# Fitting a helical minibinder to a mixed aromatic and charged surface

A site that mixes hydrophobic side chains with acids and bases poses an awkward problem: a binder has to cover the greasy parts without stripping water from charges it cannot pair. This site belonged to a virulence factor domain-containing protein from Roseobacteraceae. All structures and binding outcomes described here were computed rather than measured.

Target: MTEITLLYWRDIPAQVIVGSGRRAAKCVLPARFEAAIDRAAMRSGAKGTDSYLSAWRRGPAPPQQGDAQQIAAALAARLDKDFGPERLATLVDQDGWADRPTEGKGPR

Starting minibinder, 88 residues: NELTEEELEEISKVKLSKKKRKLAKEFLKSIKKQLGKKWKKMSKKKRKRFIRDMVKDMAKKPSIRRIRFQVWPDMLYYLEELAESDDD

Predicted structure:
Amino acid sequence: MTEITLLYWRDIPAQVIVGSGRRAAKCVLPARFEAAIDRAAMRSGAKGTDSYLSAWRRGPAPPQQGDAQQIAAALAARLDKDFGPERLATLVDQDGWADRPTEGKGPR
Amino acid sequence: NELTEEELEEISKVKLSKKKRKLAKEFLKSIKKQLGKKWKKMSKKKRKRFIRDMVKDMAKKPSIRRIRFQVWPDMLYYLEELAESDDD
Repeated sequence: MTEITLLYWRDIPAQVIVGSGRRAAKCVLPARFEAAIDRAAMRSGAKGTDSYLSAWRRGPAPPQQGDAQQIAAALAARLDKDFGPERLATLVDQDGWADRPTEGKGPR
Repeated sequence: NELTEEELEEISKVKLSKKKRKLAKEFLKSIKKQLGKKWKKMSKKKRKRFIRDMVKDMAKKPSIRRIRFQVWPDMLYYLEELAESDDD
């Protein structure tokens, strides 16, 4: 029954939100995710405020029942496991995109 | 695109470092630009609440990098909810 929102900068995950409004349970991913987003934004020229903000997106997830904070922590732990240092390094090299088929796709 | 006197006053109600205050202004300018007419259609009360919550959250973070990573994306999500609510 609890709404789940995953926040990404391009394709780099950043935060899990469970619930709605200002009182939603939130779990921020470890610092290496922040560092990866910062580096990808710098490398791709999306460092300006408008460019940086436009790259944030949310991905929905099916609602779940249970304690919102425990759900948020569990999802964050799964993302932490799925996005290891090597995968994050690849994302940074691709300007934050998981699939970079051709030059000129995405903001530059 | 320019910030109004009321918006600047609202930002000043929370003590922020010089760098954080500059960042708050940059964020709000960008938000107003992206929303355009939708920002003006929000009630004055909603706009003040958004700014207050933003600067309070920013004051809690140890760095501008943490603000850009944690506060800004959260406030973008919150803004969508706030702008869609009808309270007129």

The binder's fifth helix supplied most of the contacts, while its second met the target around Thr49, Asp50 and Leu53. Each trial mutated the running best, initially the starting design.

## The aromatic face and its flanks

The first trial changed Leu76, which rested on target Trp56, to Phe. It came out behind in the prediction. The ring only grazed target Leu53 and Trp56, and binder Arg65 lost its packing, suggesting that the extra bulk fitted poorly.

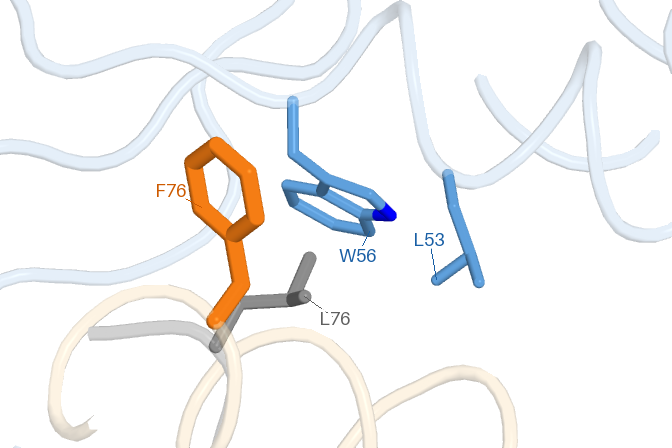
Leu76 to Phe beside target Leu53 and Trp56, with the old side chain gray, the new one orange and target residues blue. Only one of the repeated predictions is pictured each time, with dashes for its possible hydrogen bonds; the text follows the consensus of the predictions, so the two can differ.

Next, Asp57 to Tyr was paired with Phe69 to Asn. Asp57 had formed a salt bridge with target Arg22, and Phe69 had nestled among target Ala14, Val28, Phe33, Glu34, Ile37 and Trp56. The modelled interaction got weaker. Tyr57 found no lasting partner, and Asn69 touched only Glu34. Emptying a largely hydrophobic pocket probably hurt, though the lost salt bridge may have too.

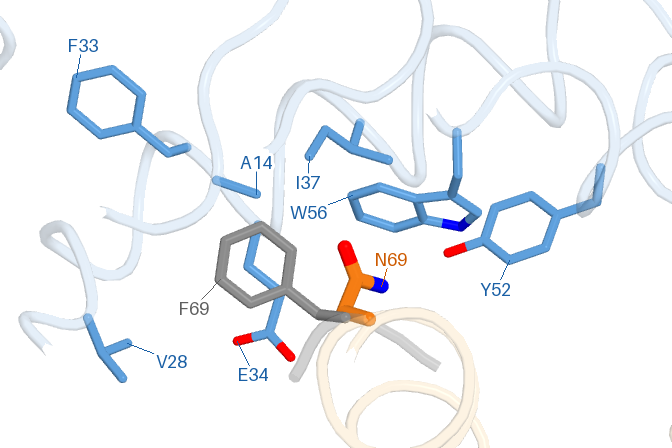
Phe69 to Asn among target Ala14, Val28, Phe33, Glu34 and Ile37.

Leu76 to Phe returned with Tyr77 to Trp. The leucine had touched target Trp56, the tyrosine target Thr5, Ile17 and Arg58. This pair was predicted to bind worse. Trp77 traded Arg58 for target Ser20 and Gly21, while Phe76 made no stable contact. Since Phe76 had been unfavorable alone, the tryptophan was not necessarily at fault.

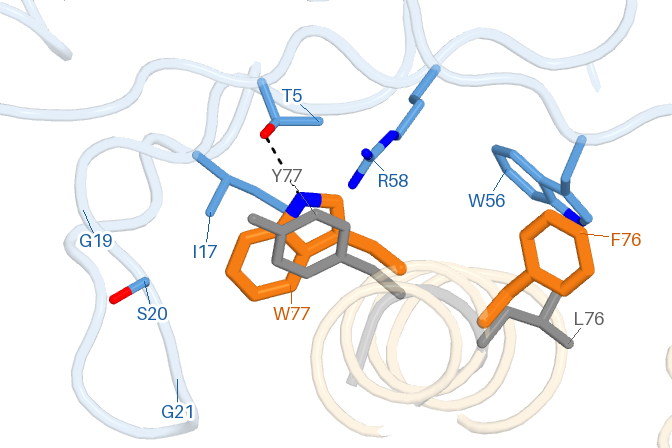
Tyr77 to Trp and Leu76 to Phe, with target Thr5, Ile17, Ser20, Trp56 and Arg58.

The fourth trial combined Phe27 to Asn with Trp72 to Glu. Both rings had leaned on target Leu53, and Trp72 also covered target Thr49 and Tyr52. The modelled interface deteriorated. Asn27 scarcely reached the target, Glu72 held nothing, and the binder shifted position, as though the two rings had helped to seat it.

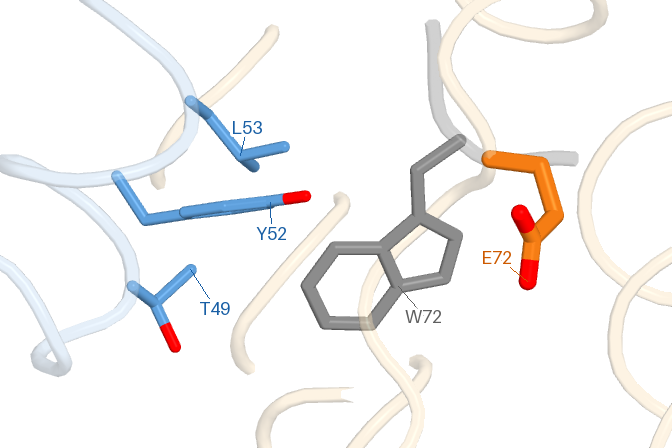
Trp72 to Glu beside target Thr49, Tyr52 and Leu53.

Phe69 to Asp, in the hydrophobic pocket, came with Tyr77 to Phe, over target Thr5, Ile17 and Arg58. Together they were predicted to be damaging. Phe77 kept the tyrosine's packing, whereas Asp69 brought a negative charge close to target Glu34 and Asp38. Repulsion and lost burial made position 69 the likelier cause.

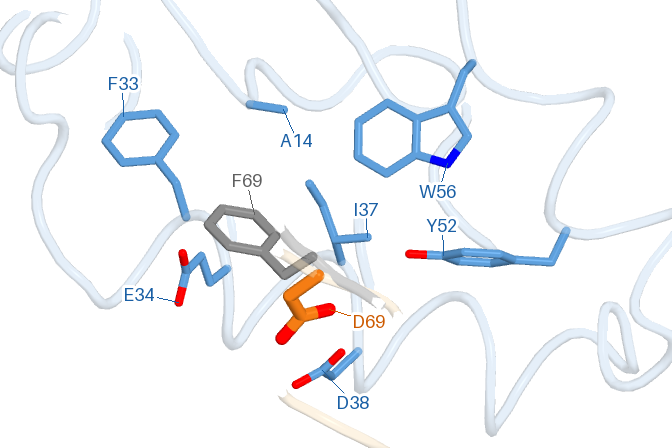
Phe69 to Asp near target Phe33, Glu34, Ile37 and Asp38.

Trp72 to Val shrank the side chain spanning target Thr49, Tyr52 and Leu53. The variant fell behind in the prediction. Valine reached only Tyr52, so hydrophobic character without the indole's breadth seemed insufficient.

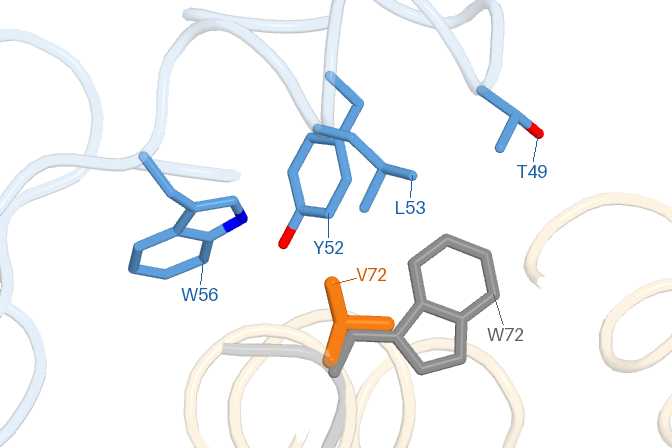
Trp72 to Val with target Thr49, Tyr52, Leu53 and Trp56.

Glu26 to His and Glu81 to Tyr replaced residues hydrogen-bonded, respectively, to target Thr49 and the backbone of target Gly21. Predicted binding was worse. His26 merely brushed the region around Thr49, and Tyr81 had no steady partner. Either missing hydrogen bond could have been responsible.

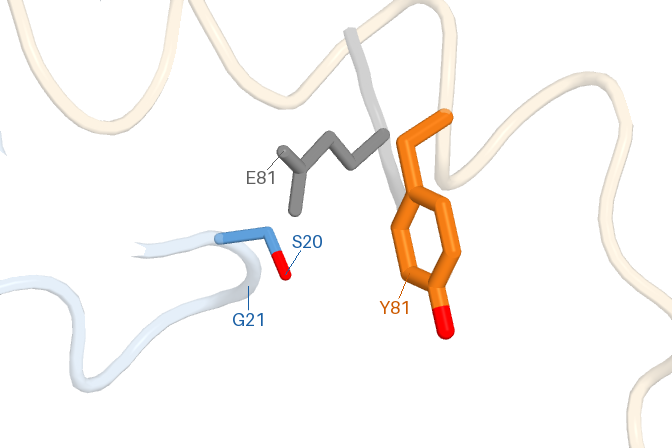
Glu81 to Tyr beside target Ser20 and Gly21.

In the eighth trial, Phe27 to Leu and Leu76 to Ile altered the residues lying against target Leu53 and Trp56, respectively. The modelled interaction became much weaker. Leu27 still met Leu53, but Ile76 lost Trp56. Isoleucine branches near the backbone and may have suited this helical position poorly, although the two mutations were not separated.

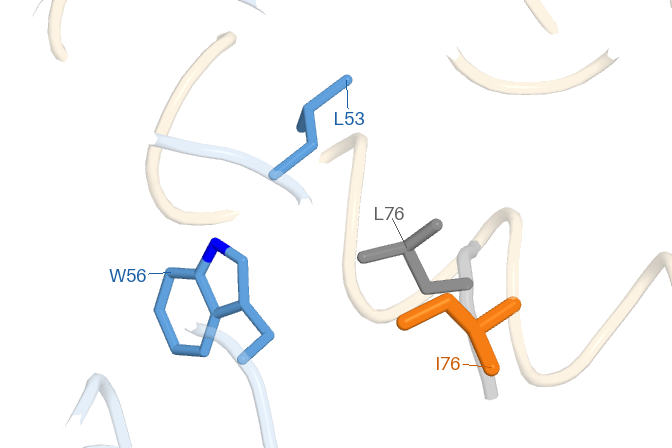
Leu76 to Ile near target Leu53 and Trp56.

## Charged contacts and the helices beside them

Asp74, which formed salt bridges with target Arg22 and Lys26, was changed to Ala. The mutation was predicted to be advantageous and entered the running best. Alanine lightly touched target Leu7, Gln15 and Lys26, contacts that hardly explained the gain. Perhaps dehydrating the carboxylate had cost more than its salt bridges repaid, or alanine steadied the helix.

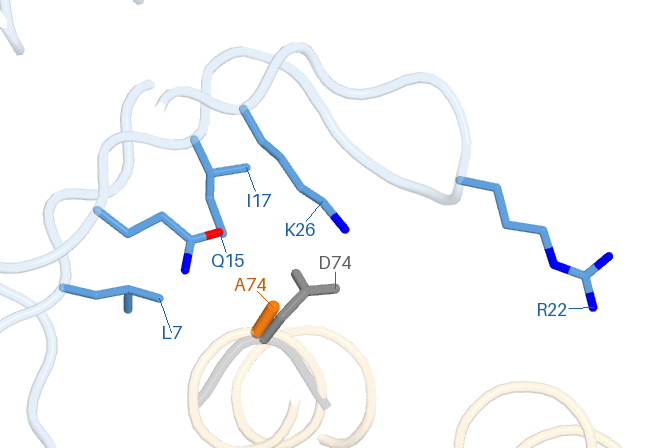
Asp74 to Ala among target Leu7, Gln15, Ile17, Arg22 and Lys26.

With Ala74 in place, Trp72 to Val again removed the ring covering target Thr49, Tyr52 and Leu53. The modelled interface worsened. This time valine touched only Leu53, reinforcing the idea that it was too small to span the patch.

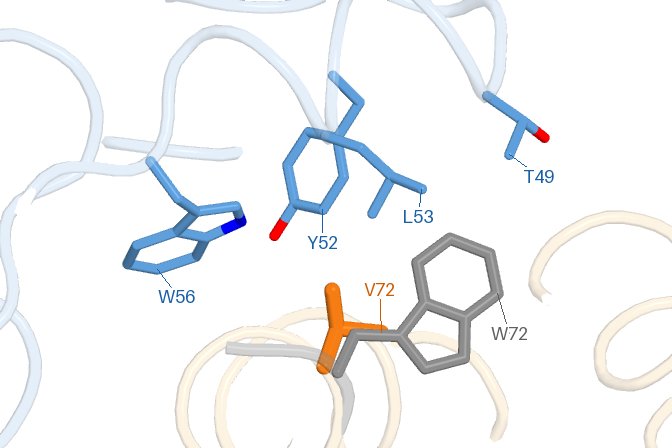
Trp72 to Val beside target Thr49, Tyr52, Leu53 and Trp56.

Leu23 to Tyr changed a second-helix residue that had no persistent target contact. It was predicted to be tolerated, without benefit, and was not kept. Tyrosine also stayed clear of the target, which probably explained the indifference.

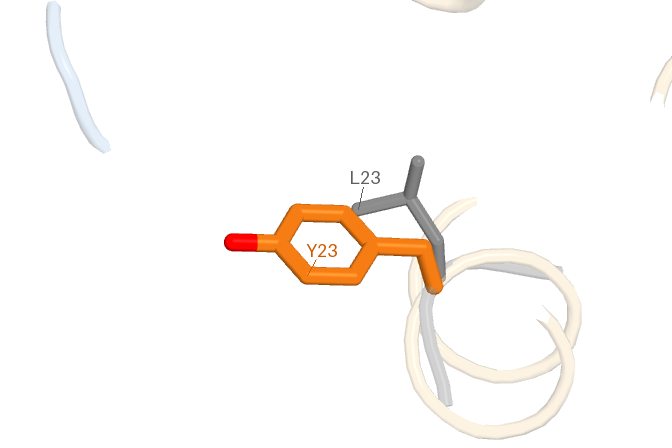
Leu23 to Tyr, with no target residue near enough to be drawn.

Arg65, which lay against target Glu34 and paired with its charge, was then mutated to Phe. The design came out far behind in the prediction. The ring only skimmed target Glu34 and Asp38, and binder Phe69 lost touch with target Val28 and Phe33. Arginine may therefore have both complemented the acidic rim and helped seat the neighboring ring.

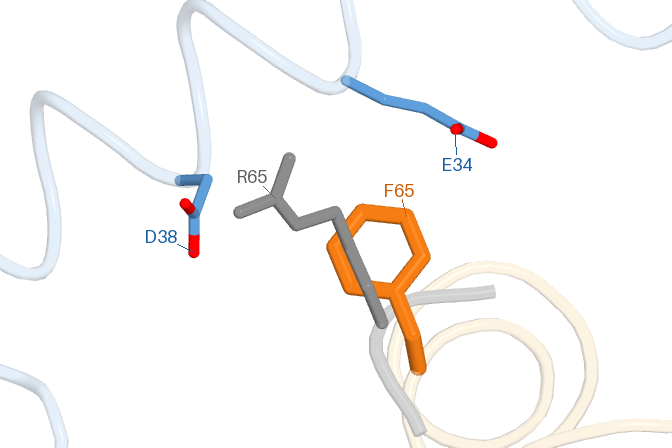
Arg65 to Phe facing target Glu34 and Asp38.

## The target's strands and adjoining edges

Gln70 to Val was combined with Tyr77 to Trp. Gln70 had rested on target Val28; Tyr77 lay across target Thr5, Ile17 and Arg58, with a hydrogen bond to Thr5. The modelled interface improved, and both mutations were carried forward. Val70 retained Val28 and gained a hydrogen bond from its backbone to target Gln15. Trp77 kept the Thr5 and Ile17 interactions and exchanged Arg58 for target Ser20 and Gly21. The new backbone bond, the loop coverage or both could have contributed.

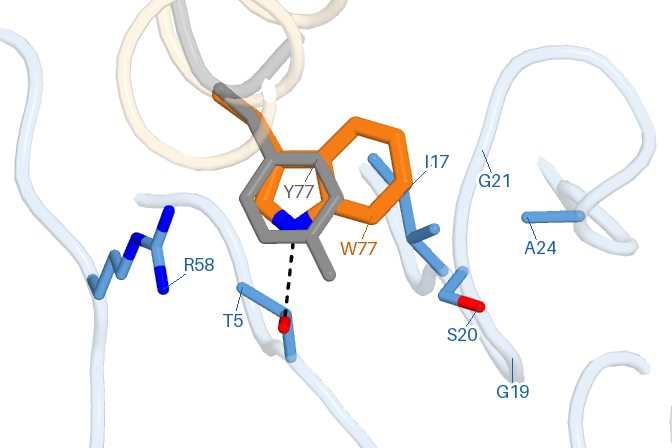
Tyr77 to Trp with target Thr5, Ile17, Ser20, Gly21 and Arg58.

Glu5 to Lys accompanied Glu81 to Gln. Binder Glu5 had no regular partner, while Glu81 touched target Ser20 and hydrogen-bonded to the Gly21 backbone. Predicted binding was essentially unchanged, and neither mutation was retained. Lys5 remained uninvolved and Gln81 preserved both contacts, suggesting that they did not require a charge.

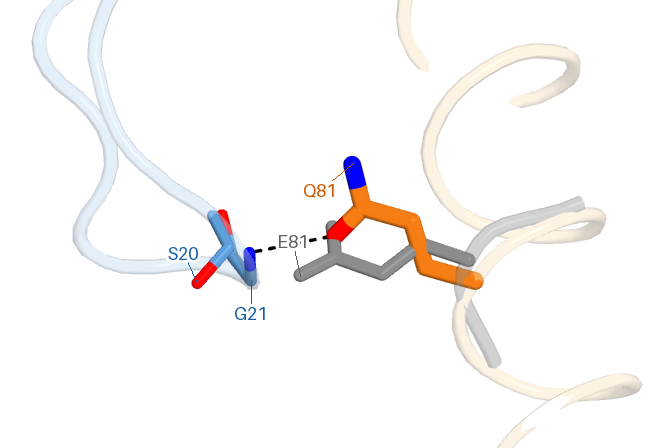
Glu81 to Gln beside target Ser20 and Gly21.

Arg66 to Leu and Leu76 to Pro replaced a salt-bridge partner of target Glu34 and the side chain on target Trp56. The combination was predicted to be severely damaging. The binder could not be placed reliably, so no new contacts could be read. Proline plausibly disrupted the fifth helix, and losing the charge may have added to the harm.

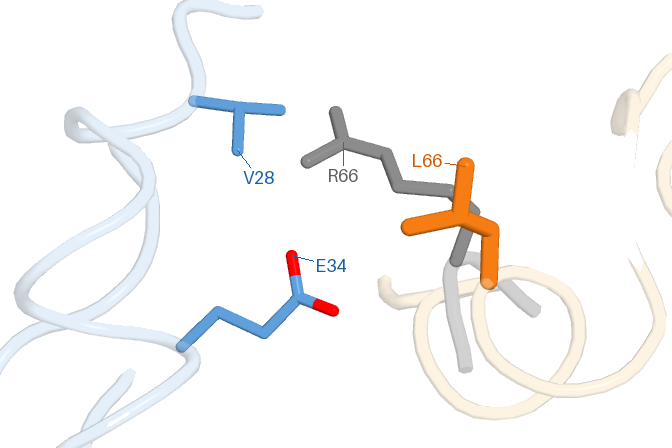
Arg66 to Leu near target Val28 and Glu34, with the variant laid onto the earlier design's pose.

Glu80 to Asp shortened the acid paired with target Arg58. It came out level in the prediction, leaving the running best unchanged. Aspartate kept the salt bridge and packed against the arginine, so either length apparently served.

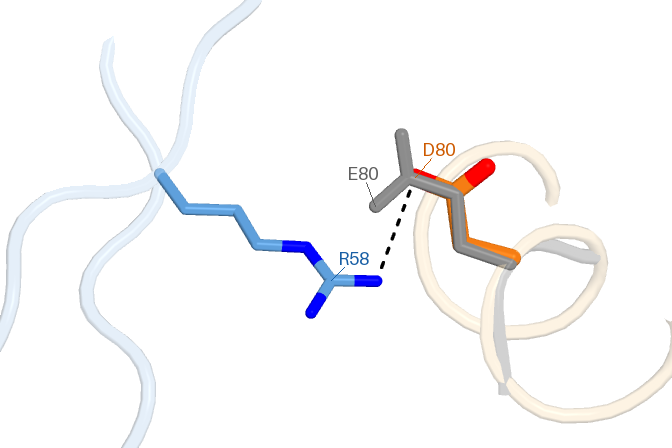
Glu80 to Asp beside target Arg58.

## The whole interface

The best design overall carried Asp74 to Ala, Gln70 to Val and Tyr77 to Trp. It was predicted to bind far better than the starting design, with a confidently modelled interface.

Final sequence: NELTEEELEEISKVKLSKKKRKLAKEFLKSIKKQLGKKWKKMSKKKRKRFIRDMVKDMAKKPSIRRIRFVVWPAMLWYLEELAESDDD

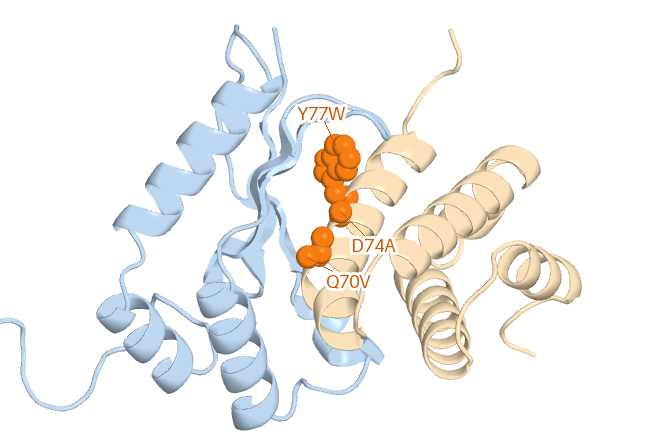
The final complex, with the target pale blue, the binder pale orange and side chains that differ from the start as orange spheres.

The predictions favored an intact fifth helix bearing well-matched hydrophobic side chains: Phe69 in the pocket by target Phe33 and Ile37, broad Trp72 across target Tyr52 and Leu53, and Leu76 against target Trp56. They also favored small, neutral Ala74 and, as a pair, Val70 and Trp77. Around these, the best design kept Phe27 on target Leu53, Arg65 and Arg66 facing target Glu34, an acid at 80 for target Arg58, and hydrogen-bonding side chains at 26 and 81.

The predictions argued against small or polar replacements at binder positions 69 and 72, reshaping Leu76, and an aromatic ring at 65, although several of these were tested only in pairs. Salt bridges had to be judged individually: replacing Arg65 was very costly in the model, whereas replacing Asp74 helped.